# Redesigning a nanobody against a Holdemanella GGDEF domain-containing protein

Our target was a GGDEF domain-containing protein from Holdemanella.

Target sequence: MTNVSVKPKLNNKEHCCFLILDVDAFKSVNDNYGHAAGDKVLENLGLLFKNHFRQSDIVGRIGGDEFIILIQDENIAESRIQSLLQKVNELKIEELKDFKLSIRIGIAFAPKDGTTFMELYRHADQALYQTKRTGKNNYKICKNDEI

Starting nanobody, numbered sequentially along the chain: QVQLQESGGGLVMTGGSLRLSCAVSGRSADSYIFAWFRQAPGKEREFVSGMVFFADLTYSADSVKDRFTISRDKTKNTVYLQMNSLKPEDTAVYYCAAVDIEEAKVTSEAEEFDYWGQGTQVTVSS

In silico complex, binder last:
């Protein structure tokens, strides 16, 4: 008796959406409002992301101001992304007074953009980098239509 | 080559808590996805909780997600399993396992973990 087949539960579907997010102007938040205010921003965003997505979806933080979200669906509706951006814009943190928070998002899809964690991470990170060329409070989907 | 050593098992009363440790050596834990598995006598080994170490990204079996928490300490190169509200049915040998993140699939196919510790016994008495 040798067959013990055990499946990890990182993702139990053949498809997923892989998101990398960062906080716009986070260095400026720390510089203008202090390190404690920056920590509050990250704490509030973590809760917001966990509440915005299903329990089966996975939310993690890489460090600094970057987050990873893995959604166990083949697609994510643009309205859901826009809702997330709006919720971040509406987030009220006393230490920031009237400063409006925003985020940028890079998105990749499995299996189209890769099947391993690192393949998806690299593609989503590339898409996130491209958002920084077009402004704040925005998202990009990985463009991988040649290969 | 990465090596995994579990510790922290023992005897505990129903309703009690334990924290298991998985000390990672030979390689940086940042390069791996880790998981805890458990095996009760005469039963199949089953998934408990897992994490992508560098990203602090965690996931757990539905049966334990409200009671068990996987975590890490980057400085100590160590993965933990905090087990609360323990029940007799949690009695098992608990194993730490790892797979290279470059080879870890996120699609729904089963992923085999390549590296395993020797296990630590957890016994929950009534």
């Amino acid at each position: 008796m040798t067959n013990v087949s055990v499946k990890p539960k990182l993702n139990n579907k053949e498809h997923c959406c892989f998101l990398i997010l960062d906080v716009d102007a986070f260095k400026s938040v720390n510089d203008n409002y202090g390190h404690a205010a920056g920590d509050k921003v990250l704490e509030n965003l973590g809760l917001l992301f966990k509440n915005h997505f299903r329990q089966s979806d996975i939310v993690g933080r890489i460090g600094g101001d970057e987050f990873i979200i893995l959604i166990q669906d083949e697609n994510i509706a643009e309205s859901r992304i826009q809702s997330l951006l709006q919720k971040v814009n509406e987030l009220k943190i006393e230490e920031l007074k009237d400063f409006k928070l925003s985020i940028r998002i890079g998105i990749a899809f499995a299996p189209k953009d890769g099947t391993t964690f690192m393949e998806l991470y690299r593609h989503a990170d590339q898409a996130l980098y491209q958002t920084k060329r077009t402004g704040k409070n925005n998202y990009k989907i990985c463009k991988n239509d040649e290969i | 080559q990465v090596q995994l050593q579990e510790s922290g098992g023992g005897l505990v009363m129903t309703g009690g808590s334990l924290r298991l440790s998985c000390a990672v050596s030979g390689r940086s834990a940042d390069s791996y996805i880790f998981a805890w598995f458990r095996q009760a006598p005469g039963k199949e080994r089953e998934f408990v909780s897992g994490m992508v170490f560098f990203a602090d990204l965690t996931y757990s079996a539905d049966s334990v997600k409200d009671r068990f928490t996987i975590s890490r300490d980057k400085t100590k190169n160590t993965v933990y399993l905090q087990m609360n509200s323990l029940k007799p049915e949690d009695t098992a040998v608990y194993y730490c396992a790892a797979v290279d993140i470059e080879e870890a699939k996120v699609t729904s196919e089963a992923e085999e973990f390549d590296y395993w510790g020797q296990g630590t016994q957890v016994t929950v008495s009534s």

Every structure and outcome here came from a computer prediction, and none was measured.

## Trial 1: lysine in place of Thr58, proline in place of Val106, aspartate in place of Glu111

We began with changes in two nanobody loops. In CDR2, Thr58 grazed target Ile58. In CDR3, Glu111 rested on target Pro8, while Val106 packed against target Leu70, Thr116 and Phe117 and made backbone hydrogen bonds to Asn11 and Thr115.

These changes seemed to hurt predicted binding. The nanobody shifted, Lys58 and Asp111 found no steady partners, and Pro106 kept only target Leu70 and Thr116. Proline has no backbone NH to donate, which may partly explain the lost hydrogen bonds.

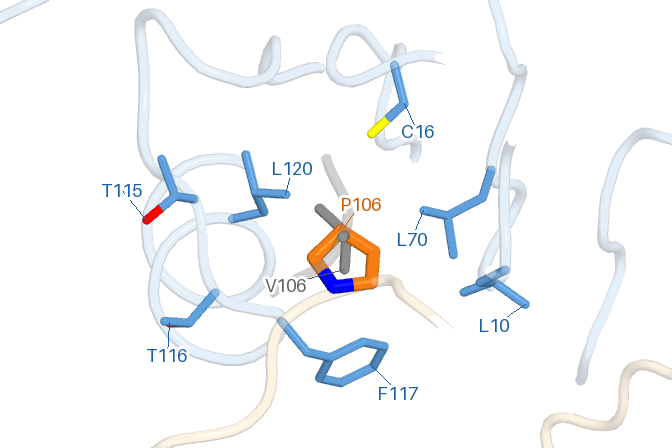
Proline in place of Val106 near target Leu70 and Thr116, with the old side chain gray, the new one orange and target residues blue. These views use one predicted model apiece and draw its polar contacts as dashes; some don't hold up in repeat predictions, and the text doesn't count them.

## Trial 2: tyrosine in place of Phe54, leucine in place of Val106, aspartate in place of Ser108

Back in the starting design, Phe54 of CDR2 lay against target Ile62, Phe117, Met118 and Tyr121. Val106 had the contacts we just saw, and Ser108 skimmed target Asn11 through Glu14.

Here predicted binding was greatly diminished, and no reliable pose emerged. A hydroxyl in a greasy patch, extra bulk or an acid near target Glu14 could each have been responsible.

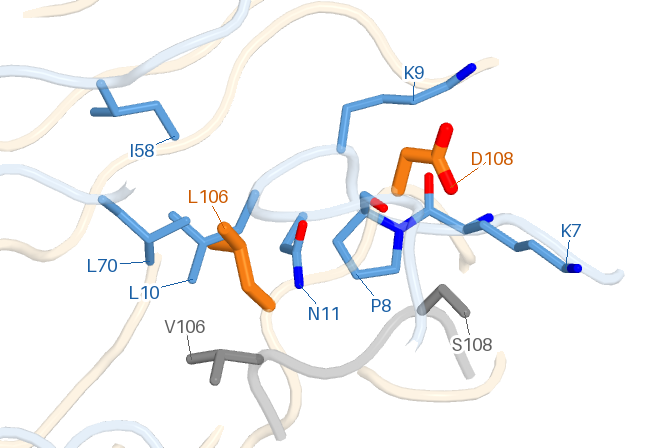
Leucine in place of Val106 and aspartate in place of Ser108, laid onto the earlier pose near target Pro8, Leu10 and Asn11.

## Trial 3: leucine in place of Phe54, lysine in place of Glu103, isoleucine in place of Lys105

Phe54 again gave up its ring. In CDR3, Glu103 had no steady partner, and Lys105 only brushed target Thr115 and Thr116.

Judged against the best design so far, this variant's predicted hold was firmer, and all three changes were carried forward. The pose shifted. Leu54 kept only target Ile62, and Lys103 grazed Thr116, but Ile105 settled against target Cys16, Thr115, Thr116 and Leu120. The nanobody's Ile101 also gained backbone hydrogen bonds to target Phe117 and Met118. A hydrophobic side chain plausibly suited the hollow beside position 105 better than a charged one, though that change was never tested alone.

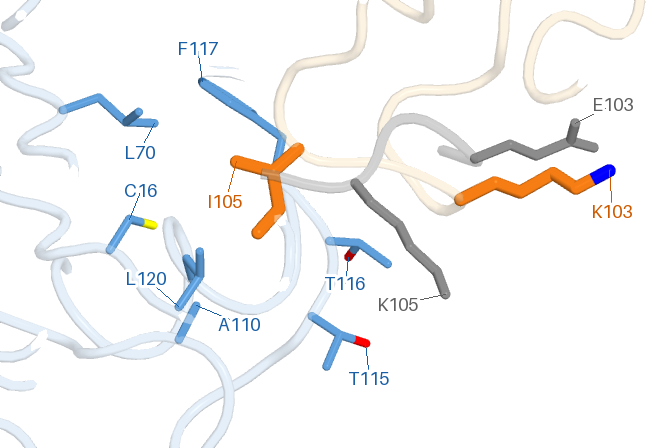
Isoleucine in place of Lys105 and lysine in place of Glu103, near target Cys16, Thr115, Thr116 and Leu120.

## Trial 4: isoleucine in place of Val52 and of Leu57

Now consider two hydrophobic CDR2 residues. Val52 touched target Phe117, and Leu57 spanned target Ile58, Gly60 and Ile68.

The pair appeared to weaken modelled binding. Ile52 kept its partner, but Ile57 lost target Ile68. Isoleucine branches next to the backbone, so its shape may have fitted these strands less well.

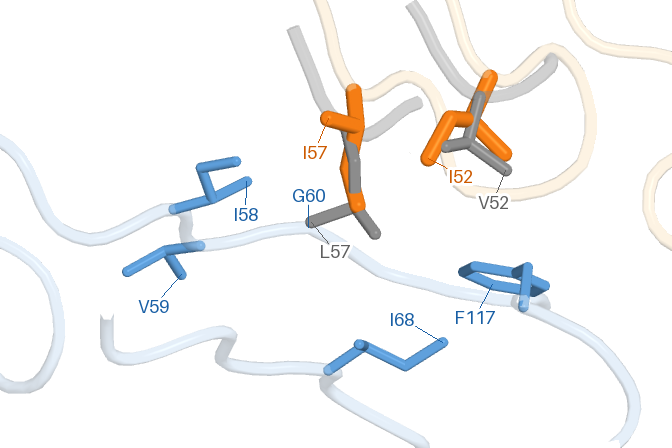
Isoleucine in place of Leu57 and of Val52, near target Ile58, Gly60, Ile68 and Phe117.

## Trial 5: tyrosine in place of Val52, methionine in place of Ile101

Both old residues packed on target Phe117. Ile101 also touched target Met118 and bonded to the backbone of both.

Binding was predicted to fall sharply. The packing survived, and the framework even picked up target Val6 and Lys7, but Met101 made neither backbone bond. Perhaps the larger side chains kept the backbones from meeting.

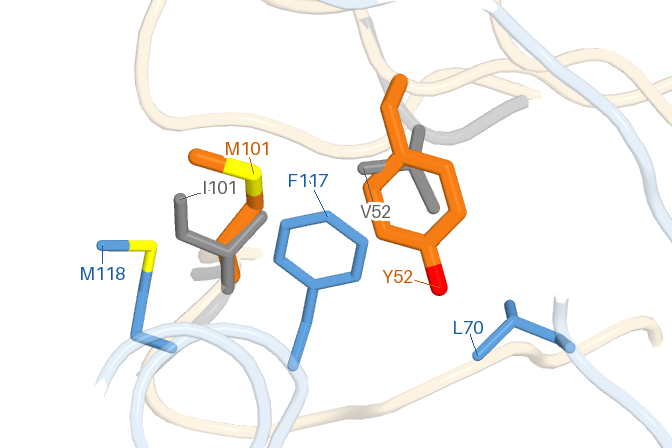
Methionine in place of Ile101 and tyrosine in place of Val52, near target Phe117 and Met118.

## Trial 6: valine in place of Leu57, methionine in place of Ile101

This trial again altered Ile101, on target Phe117 and Met118, now along with Leu57 on the target's strands.

Compared with the best design so far, the computed grip was looser. Val57 lost target Gly60, and Met101 kept its backbone bond to target Met118 but lost the one to Phe117. Either small loss could have mattered.

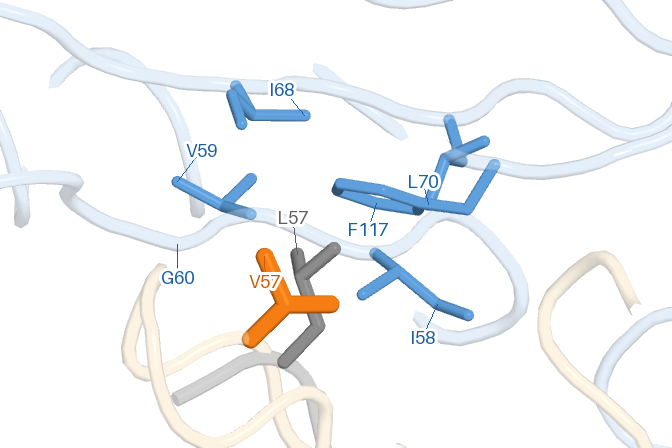
Valine in place of Leu57, near target Ile58, Gly60 and Ile68.

## Trial 7: proline in place of Leu57, leucine in place of Ile101, asparagine in place of Lys103

Alongside those same two well-packed residues, we had Lys103, which only grazed target Thr116.

The trio seemed to do great harm in the prediction, leaving no dependable pose. Proline may have distorted CDR2 against the target's strands, but there were no contacts to confirm it.

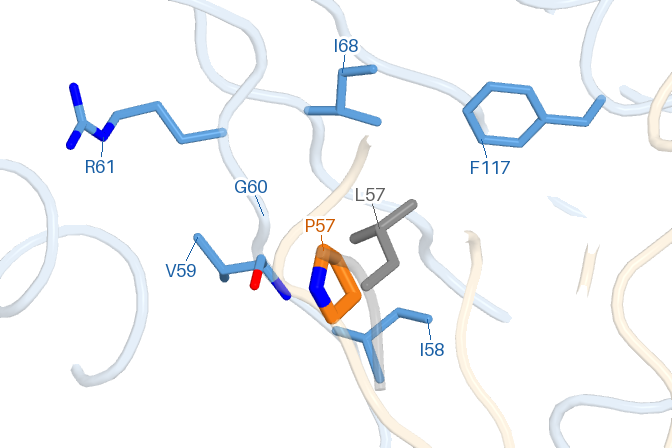
Proline in place of Leu57, laid onto the earlier pose near target Ile58, Gly60 and Ile68.

## Trial 8: methionine in place of Leu54, valine in place of Leu57

Leu54 leaned on target Ile62, while Leu57 covered target Ile58, Gly60 and Ile68.

Expected binding was diminished. Met54 turned to target Met118, Val57 retained only target Ile58, and the nanobody's Ala55 lost its backbone bond to target Arg61. CDR2 had apparently come partly away from the strands.

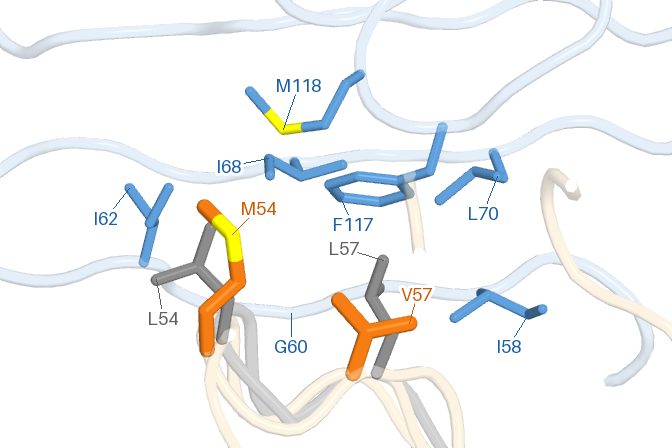
Valine in place of Leu57 and methionine in place of Leu54, near target Ile58, Ile62 and Met118.

## Trial 9: proline in place of Ala55, valine in place of Ile101, isoleucine in place of Thr107

Besides bonding to target Arg61, Ala55 packed on target Ile62. Ile101 held target Phe117 and Met118, and Thr107 skimmed target Asn11.

Against the best design so far, the predicted hold was far looser, with no trustworthy pose. Two backbone-bonding positions had changed at once, and proline in particular may have been unable to pair with Arg61.

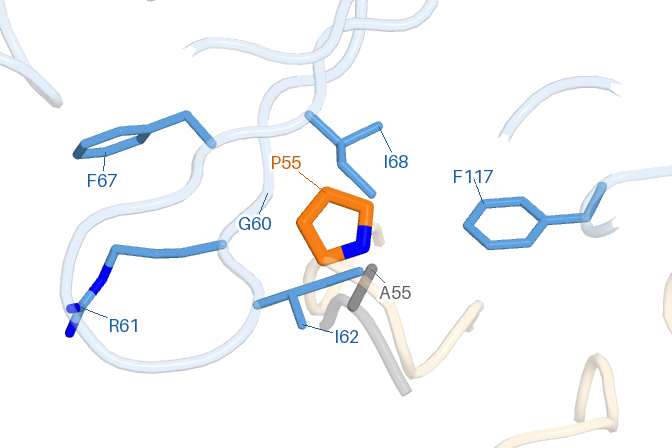
Proline in place of Ala55, laid onto the earlier pose near target Arg61 and Ile62.

## Trial 10: tyrosine in place of Leu57, arginine in place of Ser108, leucine in place of Glu112

Leu57 sat on the target's strands. Out in CDR3, Ser108 now brushed target Lys7 and Pro8, and Glu112 brushed target Asn11.

These changes looked very damaging to predicted binding, and the pose was uncertain. Tyrosine may have been too bulky, or arginine may have been repelled by target Lys7.

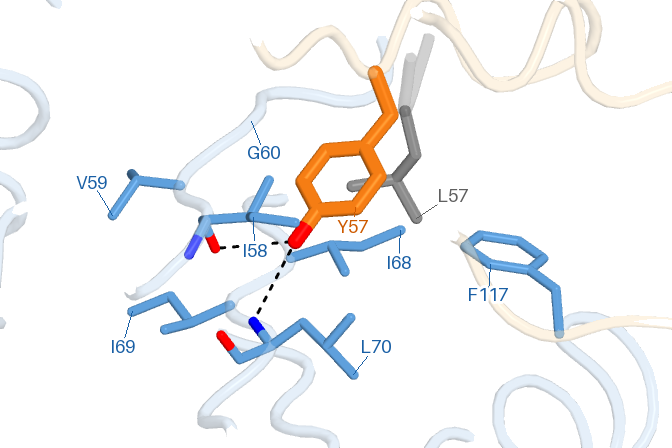
Tyrosine in place of Leu57, near target Ile58, Gly60 and Ile68.

## Trial 11: isoleucine in place of Thr58, valine in place of Ala104

The nanobody's Thr58 grazed target Ile58, and Ala104 bonded backbone to backbone with target Phe117.

Modelled binding was essentially unaffected, and neither change was kept. Both contacts persisted, and the added carbons apparently found nothing new to pack against.

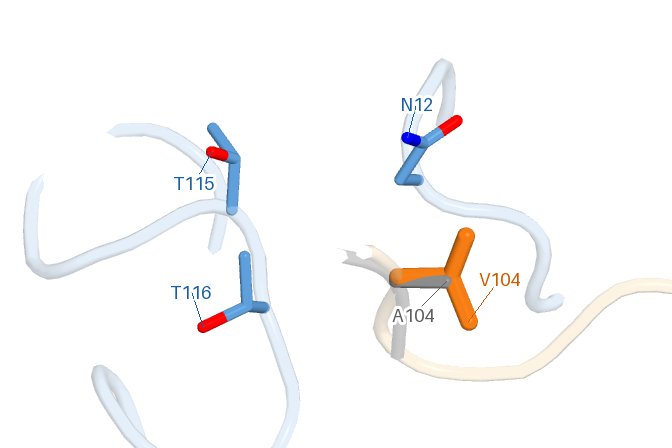
Valine in place of Ala104, near target Asn12, Thr115 and Thr116.

## Trial 12: tryptophan in place of Ile101, lysine in place of Ser108

Ile101 lay close against target Phe117 and Met118, whereas Ser108 was at the rim by target Lys7 and Pro8.

Set beside the best design so far, the predicted hold was much weaker, and no convincing pose appeared. The large indole could have crowded the target's helix, although a positive charge near Lys7 was also suspect.

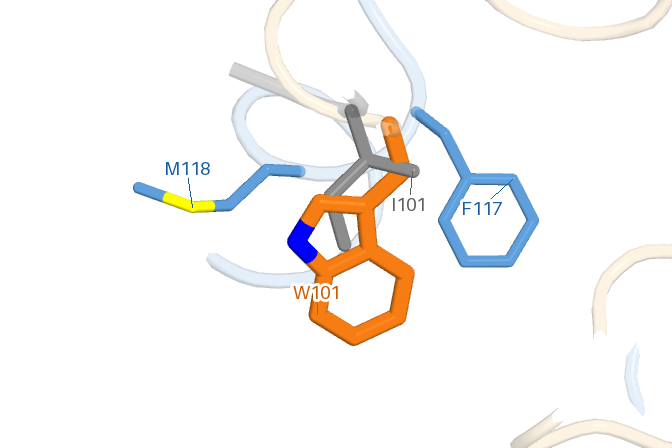
Tryptophan in place of Ile101, near target Phe117 and Met118.

## Trial 13: leucine in place of Asp56 and of Ser108

Both old residues made only glancing contact, Asp56 with target Val59 and Gly60, and Ser108 with target Lys7 and Pro8.

The changes seemed to hurt predicted binding badly, again without a reliable pose. Such faint contacts did not explain it, though these small polar residues may have helped shape their loops.

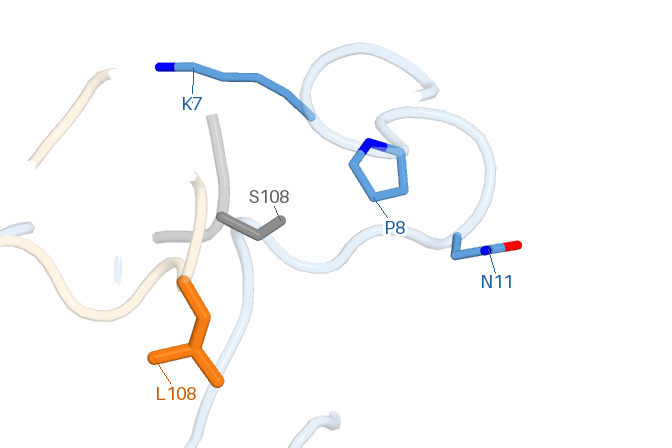
Leucine in place of Ser108, near target Lys7, Pro8 and Asn11.

## Trial 14: methionine in place of Leu57, glycine in place of Glu102

Leu57 packed on target Ile58, Gly60 and Ile68. In CDR3, Glu102 touched target Met118 and formed a salt bridge with target Arg122.

Here predicted binding was enhanced, and both changes were carried forward. Met57 kept target Ile58 and Ile68 and traded Gly60 for Phe117, while Gly102 gave up the salt bridge and only skimmed target Thr116 and Met118. The long, flexible methionine may have linked the strands to the helix, or glycine may have let CDR3 relax.

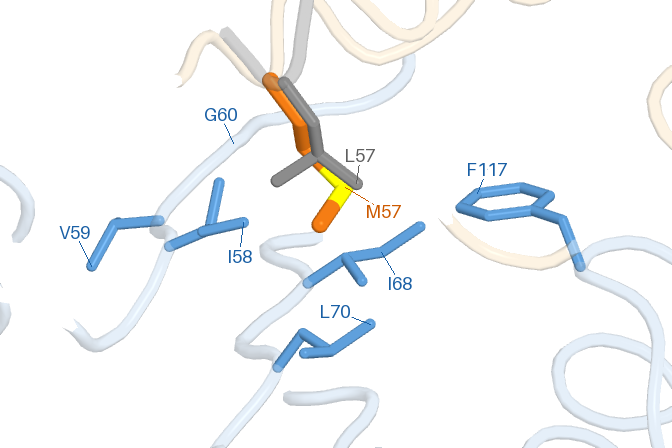
Methionine in place of Leu57, near target Ile58, Ile68 and Phe117.

## Trial 15: threonine in place of Ala55, leucine in place of Met57

Ala55 bonded to target Arg61 and touched Ile62, and Met57 bridged target Ile58, Ile68 and Phe117.

Relative to the best design so far, the computed hold was far looser. Thr55 packed on target Ile62 and Phe117 but lost the Arg61 bond, and Leu57 slid from target Ile58 toward Gly60 and Ile62. The nanobody's Leu54 lost its contact, and Ile101 lost both backbone bonds. Since leucine had been tolerated earlier, the branched threonine was the likelier cause.

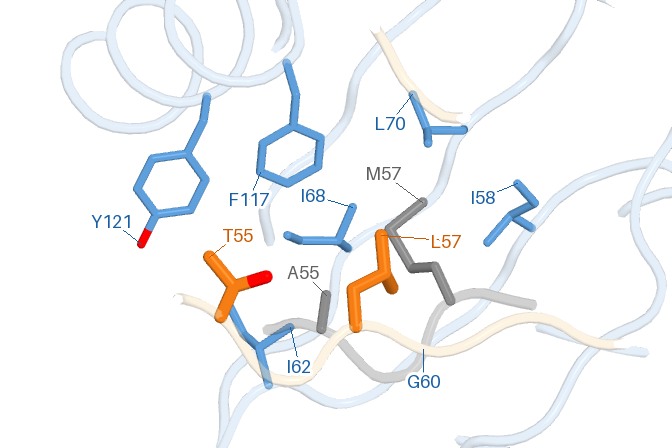
Leucine in place of Met57 and threonine in place of Ala55, near target Ile58, Ile62 and Phe117.

## Trial 16: tryptophan in place of Phe53, aspartate in place of Glu111

Neither Phe53 in CDR2 nor Glu111 in CDR3 steadily touched the target.

The pair appeared to reduce predicted binding. The new residues made no steady contacts either, so the interface offered no explanation.

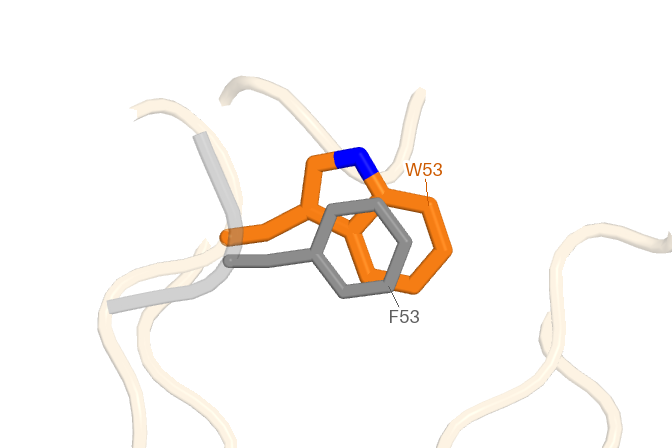
Tryptophan in place of Phe53, with no target residue close enough to be drawn.

## Trial 17: serine in place of Asp100 and of Gly102, threonine in place of Val106

Asp100 and Gly102 grazed target Met118, and Gly102 also Thr116. Val106 was nestled against target Leu10, Ile58 and Leu70.

Binding was expected to be weaker. Ser100 lost touch, Ser102 grazed the same residues as glycine, and Thr106 only brushed target Asn11, Ile58 and Leu70. Threonine resembles valine in shape, but its hydroxyl probably suited that greasy cluster poorly.

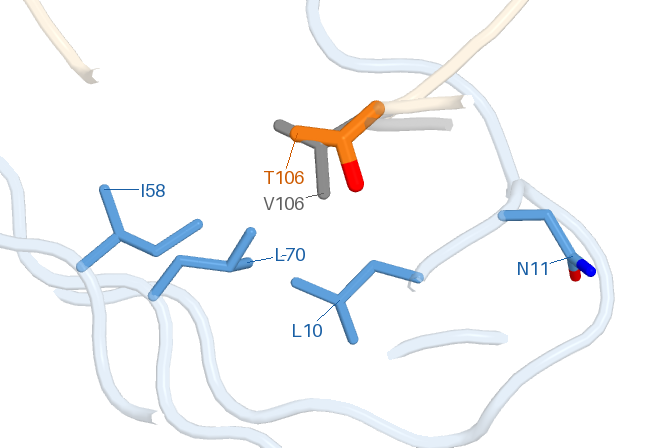
Threonine in place of Val106, near target Leu10, Asn11, Ile58 and Leu70.

## What the predictions favored

The best design came from trial 14, carrying Leu54, Met57, Gly102, Lys103 and Ile105. It was predicted to bind far better than the start, with a confidently modelled interface.

Final sequence: QVQLQESGGGLVMTGGSLRLSCAVSGRSADSYIFAWFRQAPGKEREFVSGMVFLADMTYSADSVKDRFTISRDKTKNTVYLQMNSLKPEDTAVYYCAAVDIGKAIVTSEAEEFDYWGQGTQVTVSS

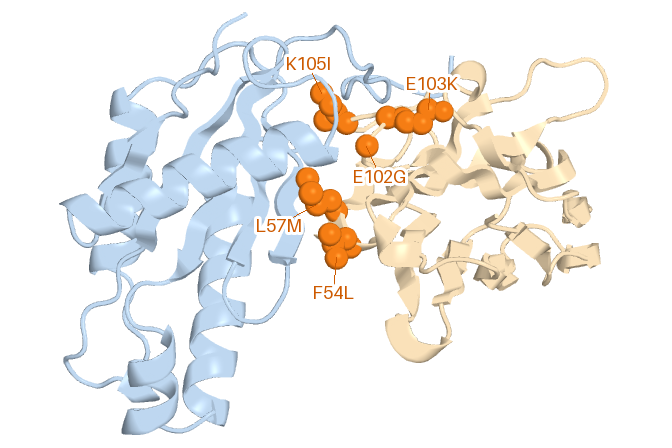
The final complex, with the target pale blue, the nanobody pale orange and side chains that differ from the start as orange spheres.

So what did this target want? The predictions favored medium-sized hydrophobic side chains. From CDR2, Val52 met target Phe117, Leu54 met Ile62, Met57 joined Ile58, Ile68 and Phe117, and Tyr59 added packing on Ile58. From CDR3, Ile101 covered target Phe117 and Met118, Ile105 lay against Thr115, Thr116 and Leu120, and Val106 against Leu10, Ile58 and Leu70.

They also favored backbone pairing, with a small Ala55 bonded to target Arg61, Ile101 to Phe117 and Met118, and Ala104 to Phe117. Around the rim, the nanobody's Lys65 bonded to target Gln55, Lys103 to Asn12, and Glu109 formed a salt bridge with Lys9. The salt bridge to target Arg122 was dispensable.

Because changes came in groups, the cautions are tentative. The predictions argued against proline at nanobody positions 55, 57 and 106, large aromatics at 52, 57 and 101, side chains branched next to the backbone at 55 and 57, a polar residue at 106, and replacing Ile101 or Ser108.